# Nanobody variants against an Oerskovia DUF2283 protein

The binder covers a set of strands and their adjoining loops on the target, a DUF2283 domain-containing protein from Oerskovia. This surface mixes nonpolar side chains with acidic ones. The binder, a 116-residue nanobody, meets it with all three CDR loops and part of the framework. Every structure and binding outcome here comes from computation, not measurement.

Target sequence: MAEDRVVIKFDDEVDAAYITLQHVGEGQAVRQIVVDDGRLSGEVVLDLDRAGRLLGIELIGYRSLLEGRDA

Starting binder: QLQLVESGGGLVQAGGSMRLSCAASGSISNYVLGWHRQAPGKQRELVAAIARTRPVYDDSVKGRFTISRDNTKNTVYLQMNSLKVEDTAVYYCARIDLASGGDRYWGQGTQVTVSS

Residues are numbered sequentially along each chain, not by an antibody scheme. Each round edits the working design, meaning the best binder so far, and is compared with it.

Round 1. With p.Ile96Arg/p.Leu98Ile, the predicted affinity for the target falls. In CDR3, Arg96 turns a glancing contact with target Asp11 into a salt bridge. Ile98 rests on target Tyr18, abandoning Ala16, Glu58 and Ile60, and binder Asn30 loses target Gln32. These losses may outweigh the new charge pair, but the two edits cannot be judged separately. Neither is kept.

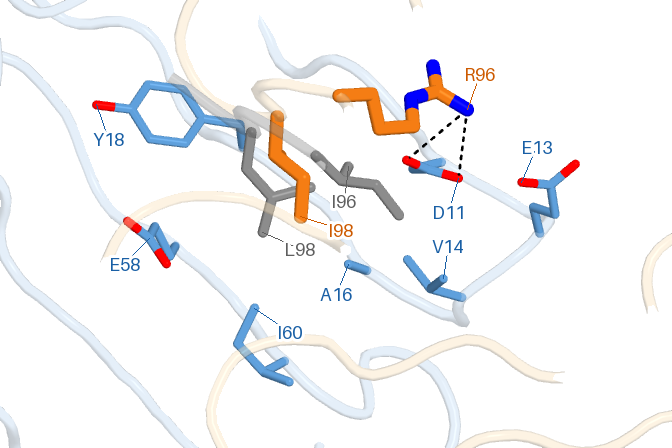
The p.Ile96Arg/p.Leu98Ile edits near target Asp11, Ala16, Tyr18, Glu58 and Ile60, with old side chains gray, new ones orange and target residues blue. Only one of the repeated predictions is pictured each time, with dashes for its possible hydrogen bonds; the description keeps to bonds found in a majority of the models.

Round 2. Introducing p.Ile96Thr lowers the binder's computed affinity. Like isoleucine, the smaller, polar threonine only grazes target Asp11 and Val14. The cost may be indirect, since hydrogen bonds from binder Asn30 to target Gln32 and from binder His36 to target Glu13 disappear. Ile96 stays.

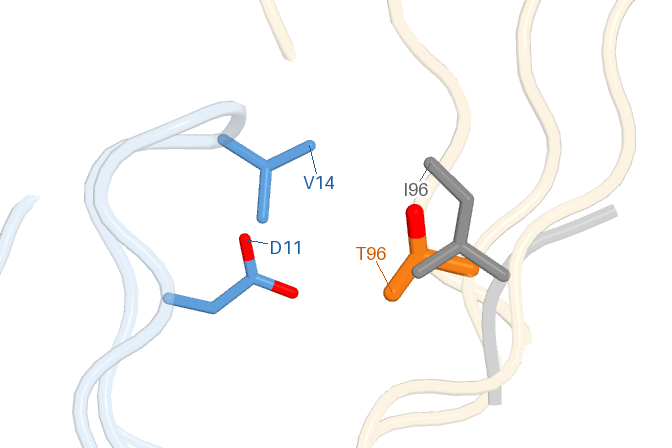
The p.Ile96Thr edit beside target Asp11 and Val14.

Round 3. The p.Arg54Leu variant is predicted to bind about as tightly as the working design. This CDR2 position loses its hydrogen bond to the target Ser41 backbone, but keeps its backbone hydrogen bond to Glu43 and its packing against Glu43 and Ile60. The arginine's charge therefore seems dispensable. The edit is not carried forward.

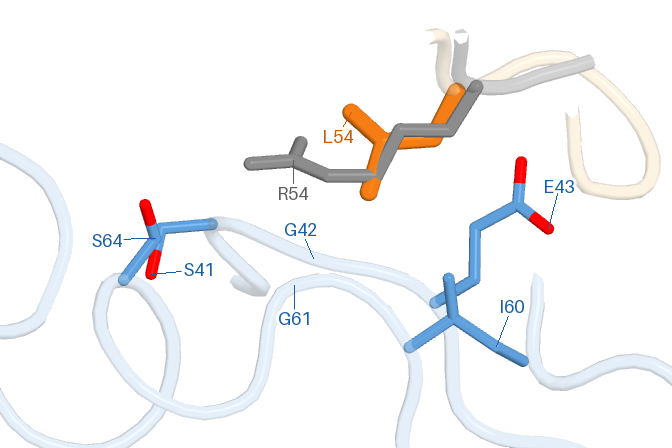
The p.Arg54Leu edit with target Ser41, Glu43, Ile60 and Gly61.

Round 4. As modelled, p.Ala51Ile/p.Arg52Asn probably impairs binding. Ile51 adds contact with target Val14, but the short, neutral Asn52 gives up the arginine's salt bridge to Glu58, hydrogen bond to Gln32 and packing on Val45. Binder positions 52 to 54 also lose their backbone hydrogen bonds to target Glu43, suggesting that the pair unseats CDR2. Both edits are dropped.

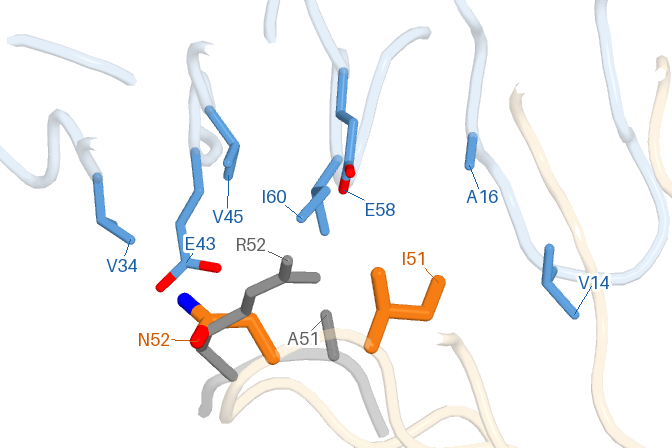
The p.Ala51Ile/p.Arg52Asn edits among target Val14, Glu43, Val45, Glu58 and Ile60.

Round 5. With p.Val56Lys, the expected affinity rises. Valine at this CDR2 position hardly reaches target Glu13, Val14 and Asp15. The longer lysine lies against Val14 and Asp15 and hydrogen-bonds to the Glu13 backbone. Its reach and positive charge plausibly suit this acidic stretch, and Lys56 enters the working design.

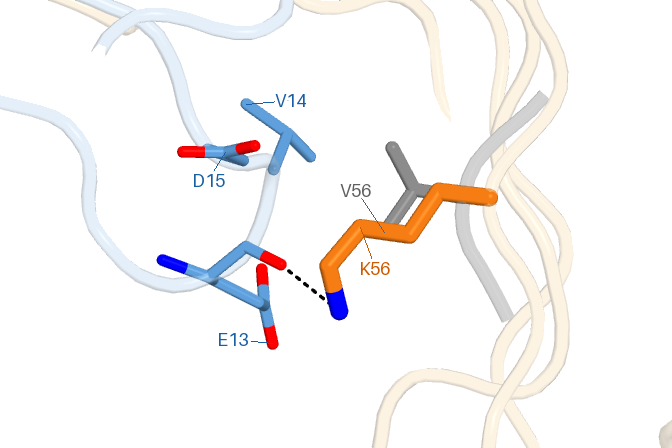
The p.Val56Lys edit alongside target Glu13, Val14 and Asp15.

Round 6. Introducing p.Ala51Lys/p.Ala99Ile leaves the predicted affinity about where it was. Lys51 keeps contact with target Ile60 and adds a salt bridge to Glu58, while Ile99 touches target Val24 as well as Tyr18. However, binder Asn30 and Arg52 lose their hydrogen bonds to target Gln32, so gains and losses may cancel. The working design is unchanged.

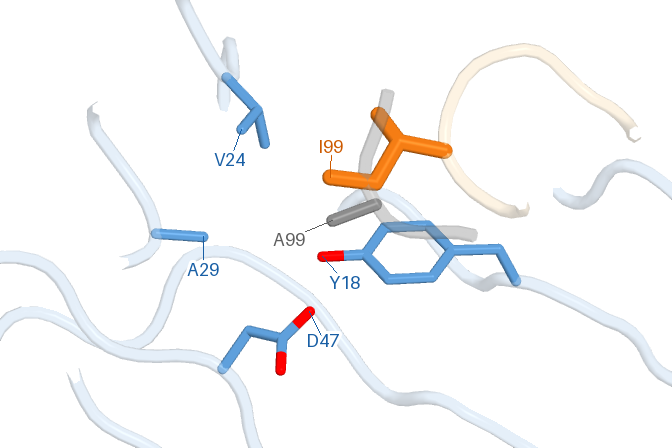
The p.Ala99Ile edit near target Tyr18, Val24, Ala29 and Asp47.

Round 7. The p.Gly102Arg variant is computed to bind less tightly than the working design. The CDR3 glycine skims target Asp11, whereas arginine finds no lasting partner. Binder Ala99 gains a backbone hydrogen bond to target Lys9, so the contacts do not readily explain the decline. The loop may need the flexibility of glycine, which is retained.

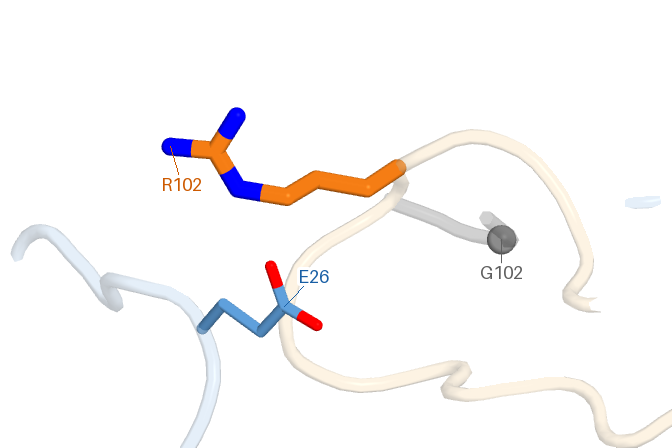
The p.Gly102Arg edit and target Glu26, with the old binder laid onto the new pose.

Round 8. By prediction, p.Arg104Leu probably impairs binding severely. Arg104 in CDR3 forms salt bridges with target Asp11 and Glu13, which an uncharged leucine cannot replace. The variant cannot be placed reliably on the target, so its contacts are unknown, but the result suggests that these charge pairs anchor the binder. Arg104 stays.

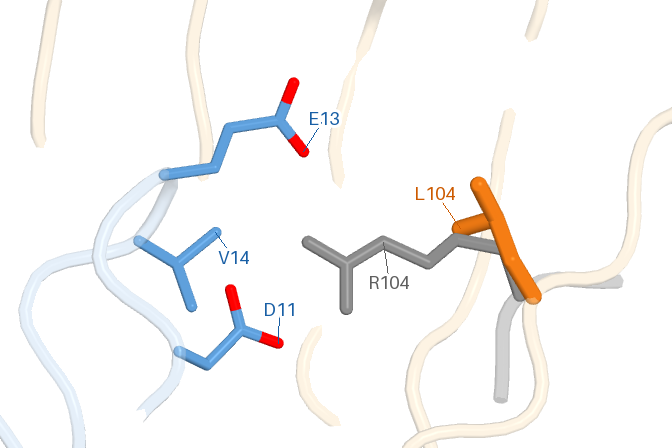
The p.Arg104Leu variant laid onto the earlier design's pose, near target Asp11, Glu13 and Val14.

Round 9. With p.Ser29Tyr/p.Gly102Arg, the modelled affinity falls sharply. Position 29 in CDR1 trades a faint contact with target Gln32 for an equally faint one with Val34, and binder Arg102 again lacks a stable partner. The drop exceeds that in round 7, hinting that the bulky tyrosine adds a cost, though the contacts do not show why. Neither edit is adopted.

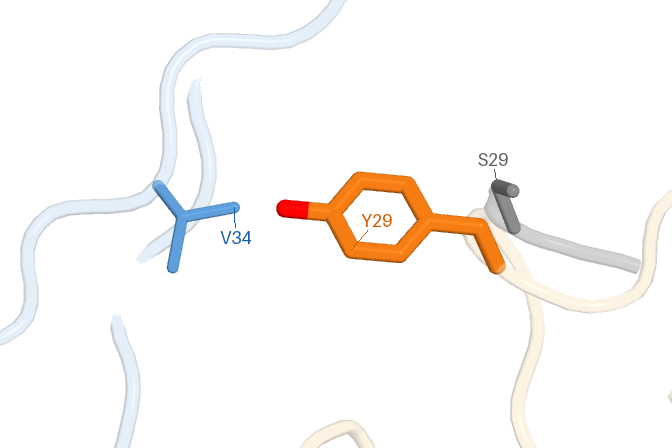
The p.Ser29Tyr edit next to target Val34.

Round 10. Introducing p.Ser100Leu keeps the computed affinity roughly level. Serine at this CDR3 position has no consistent target contact, while leucine leans on Glu26. A nonpolar side chain probably gains little from meeting a charged loop residue. The working design keeps Ser100.

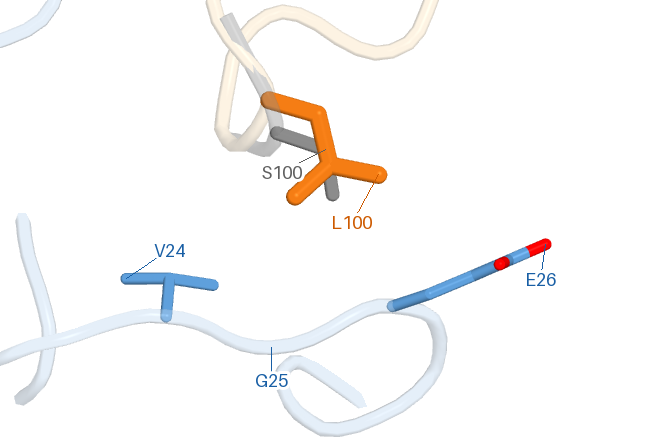
The p.Ser100Leu edit by target Val24, Gly25 and Glu26.

Round 11. The p.Ala51Gly variant is predicted to bind more tightly than the working design. Alanine packs against target Ile60, whereas glycine only brushes Ile60 and Glu43, and binder Val32 now settles on Ile60. Removing the methyl group may let CDR1 and CDR2 fit more comfortably around that residue. Gly51 is carried forward with Lys56.

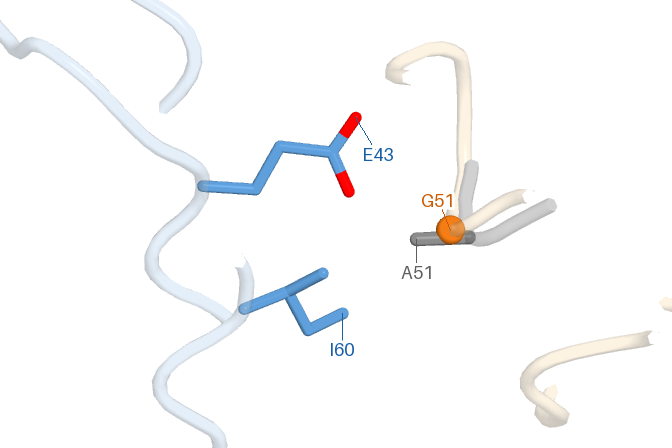
The p.Ala51Gly edit with target Glu43 and Ile60.

Round 12. As computed, p.Arg54Tyr probably makes little difference to binding. Tyrosine preserves the hydrogen bonds to target Ser41 and Glu43 and extends the packing from Gly42 and Glu43 to Ile60 and Gly61. Together with round 3, this suggests that the backbone bond matters more here than the side chain. Arg54 remains.

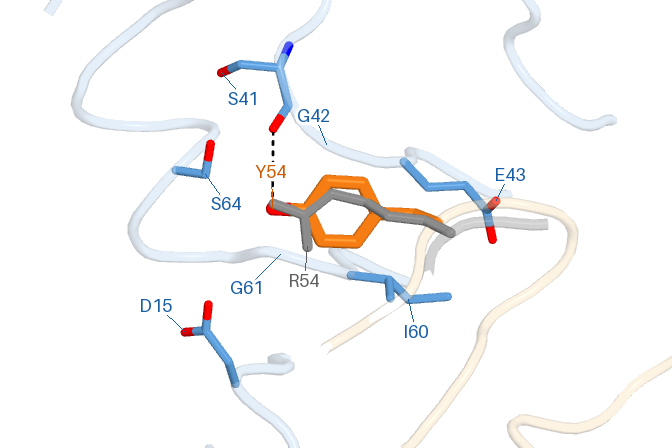
The p.Arg54Tyr edit among target Ser41, Gly42, Glu43, Ile60 and Gly61.

Round 13. With p.Leu98Phe, the predicted affinity falls. The ring keeps contact with target Ala16 and Glu58 and reaches Asp11, Val14 and Tyr18, but leaves Ile60. Touching more residues need not mean a better fit, and leucine's shape seems to match this patch more closely. The edit is set aside.

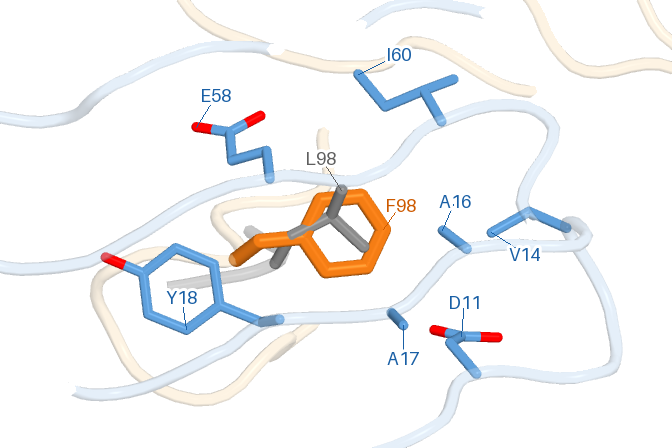
The p.Leu98Phe edit amid target Asp11, Val14, Ala16, Tyr18, Glu58 and Ile60.

Round 14. Introducing p.Leu98Arg greatly lowers the expected affinity. Leucine sits against target Ala16, Glu58 and Ile60, while the arginine variant has no dependable bound arrangement. Despite the nearby glutamate, a long, charged side chain probably fits this partly nonpolar patch poorly. Leu98 is retained.

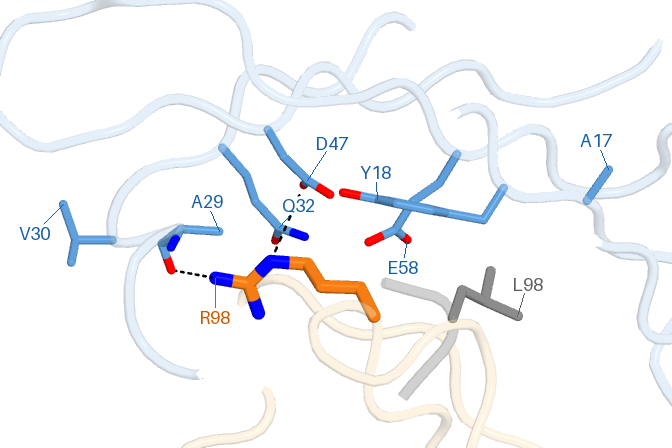
The p.Leu98Arg edit with target Tyr18, Gln32, Asp47 and Glu58.

Round 15. The p.Val32Tyr variant is modelled as binding less tightly than the working design. The CDR1 tyrosine keeps valine's contact with target Ile60, adds Val14 and Ala16, and hydrogen-bonds to the Val14 backbone. Binder Lys56, however, loses its bond to the target Glu13 backbone, so the larger ring may disturb a useful interaction nearby. Val32 stays.

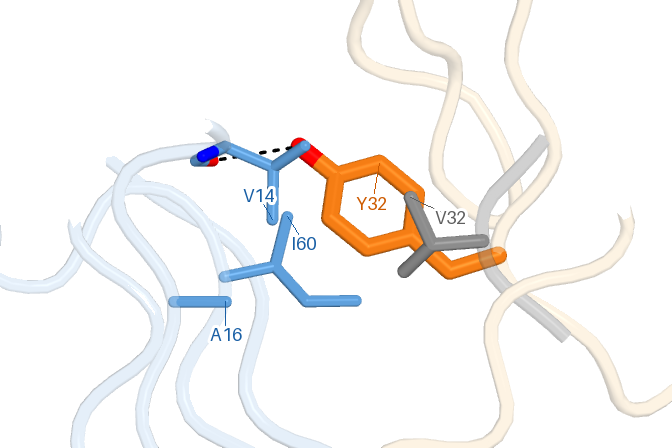
The p.Val32Tyr edit beside target Val14, Ala16 and Ile60.

Round 16. By prediction, p.Arg52Lys/p.Thr53Lys probably improves binding. Lys52 gives up the salt bridge to target Glu58, keeps contact with Gln32, Val34 and Val45, and adds packing on Glu43. Lys53 exchanges threonine's hydrogen bonds to target Asp36 and Glu43 for a salt bridge with Asp36. Both positions retain their backbone bonds to Glu43. The added positive charge may suit this acidic edge, but neither edit is tested alone. Both are kept.

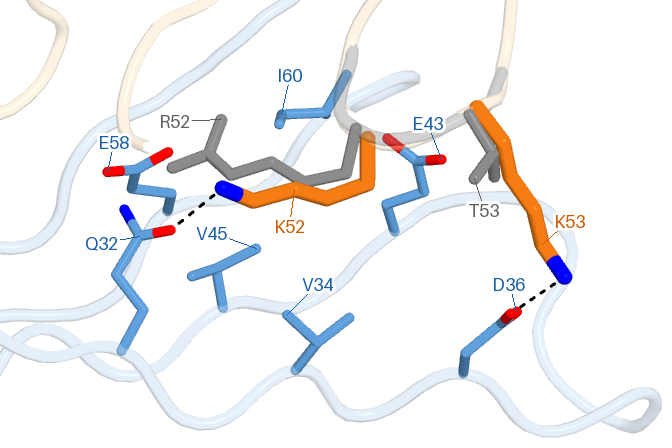
The p.Arg52Lys/p.Thr53Lys edits near target Gln32, Val34, Asp36, Glu43, Val45 and Glu58.

The best design overall carries p.Ala51Gly/p.Arg52Lys/p.Thr53Lys/p.Val56Lys. It is predicted to bind far more tightly than the starting binder, with a confidently modelled interface.

Final binder: QLQLVESGGGLVQAGGSMRLSCAASGSISNYVLGWHRQAPGKQRELVAAIGKKRPKYDDSVKGRFTISRDNTKNTVYLQMNSLKVEDTAVYYCARIDLASGGDRYWGQGTQVTVSS

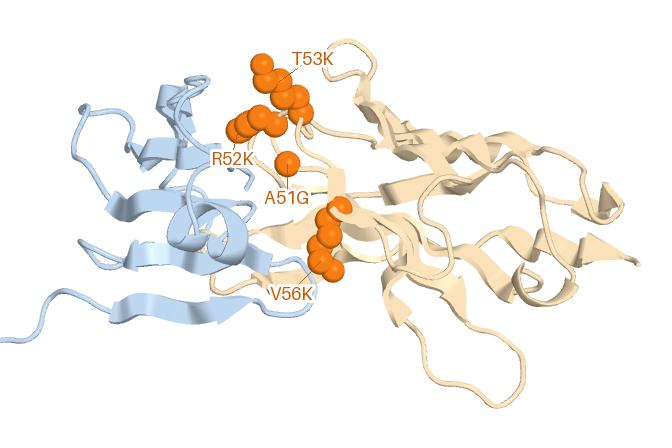
The whole final complex, with the target pale blue, the binder pale orange and side chains that differ from the start as orange spheres.

Against this target, the predictions favor a close-fitting nonpolar contact flanked by positive charges. In CDR3, that means Leu98 against target Ala16, Glu58 and Ile60, and Arg104 paired with target Asp11 and Glu13. In CDR2, they favor glycine at 51, lysines together at 52 and 53, and a lysine at 56 that reaches the target Glu13 backbone. The backbone bonds from binder positions 52 to 54 to target Glu43 appear worth preserving, although 54 accepts arginine, leucine or tyrosine.

The predictions disfavor replacing binder Leu98, removing the charge at 104, and placing tyrosine at 32, threonine at 96 or arginine at 102, especially alongside tyrosine at 29. Added positive charge appears most useful where it reaches a partner and leaves the neighboring contacts intact.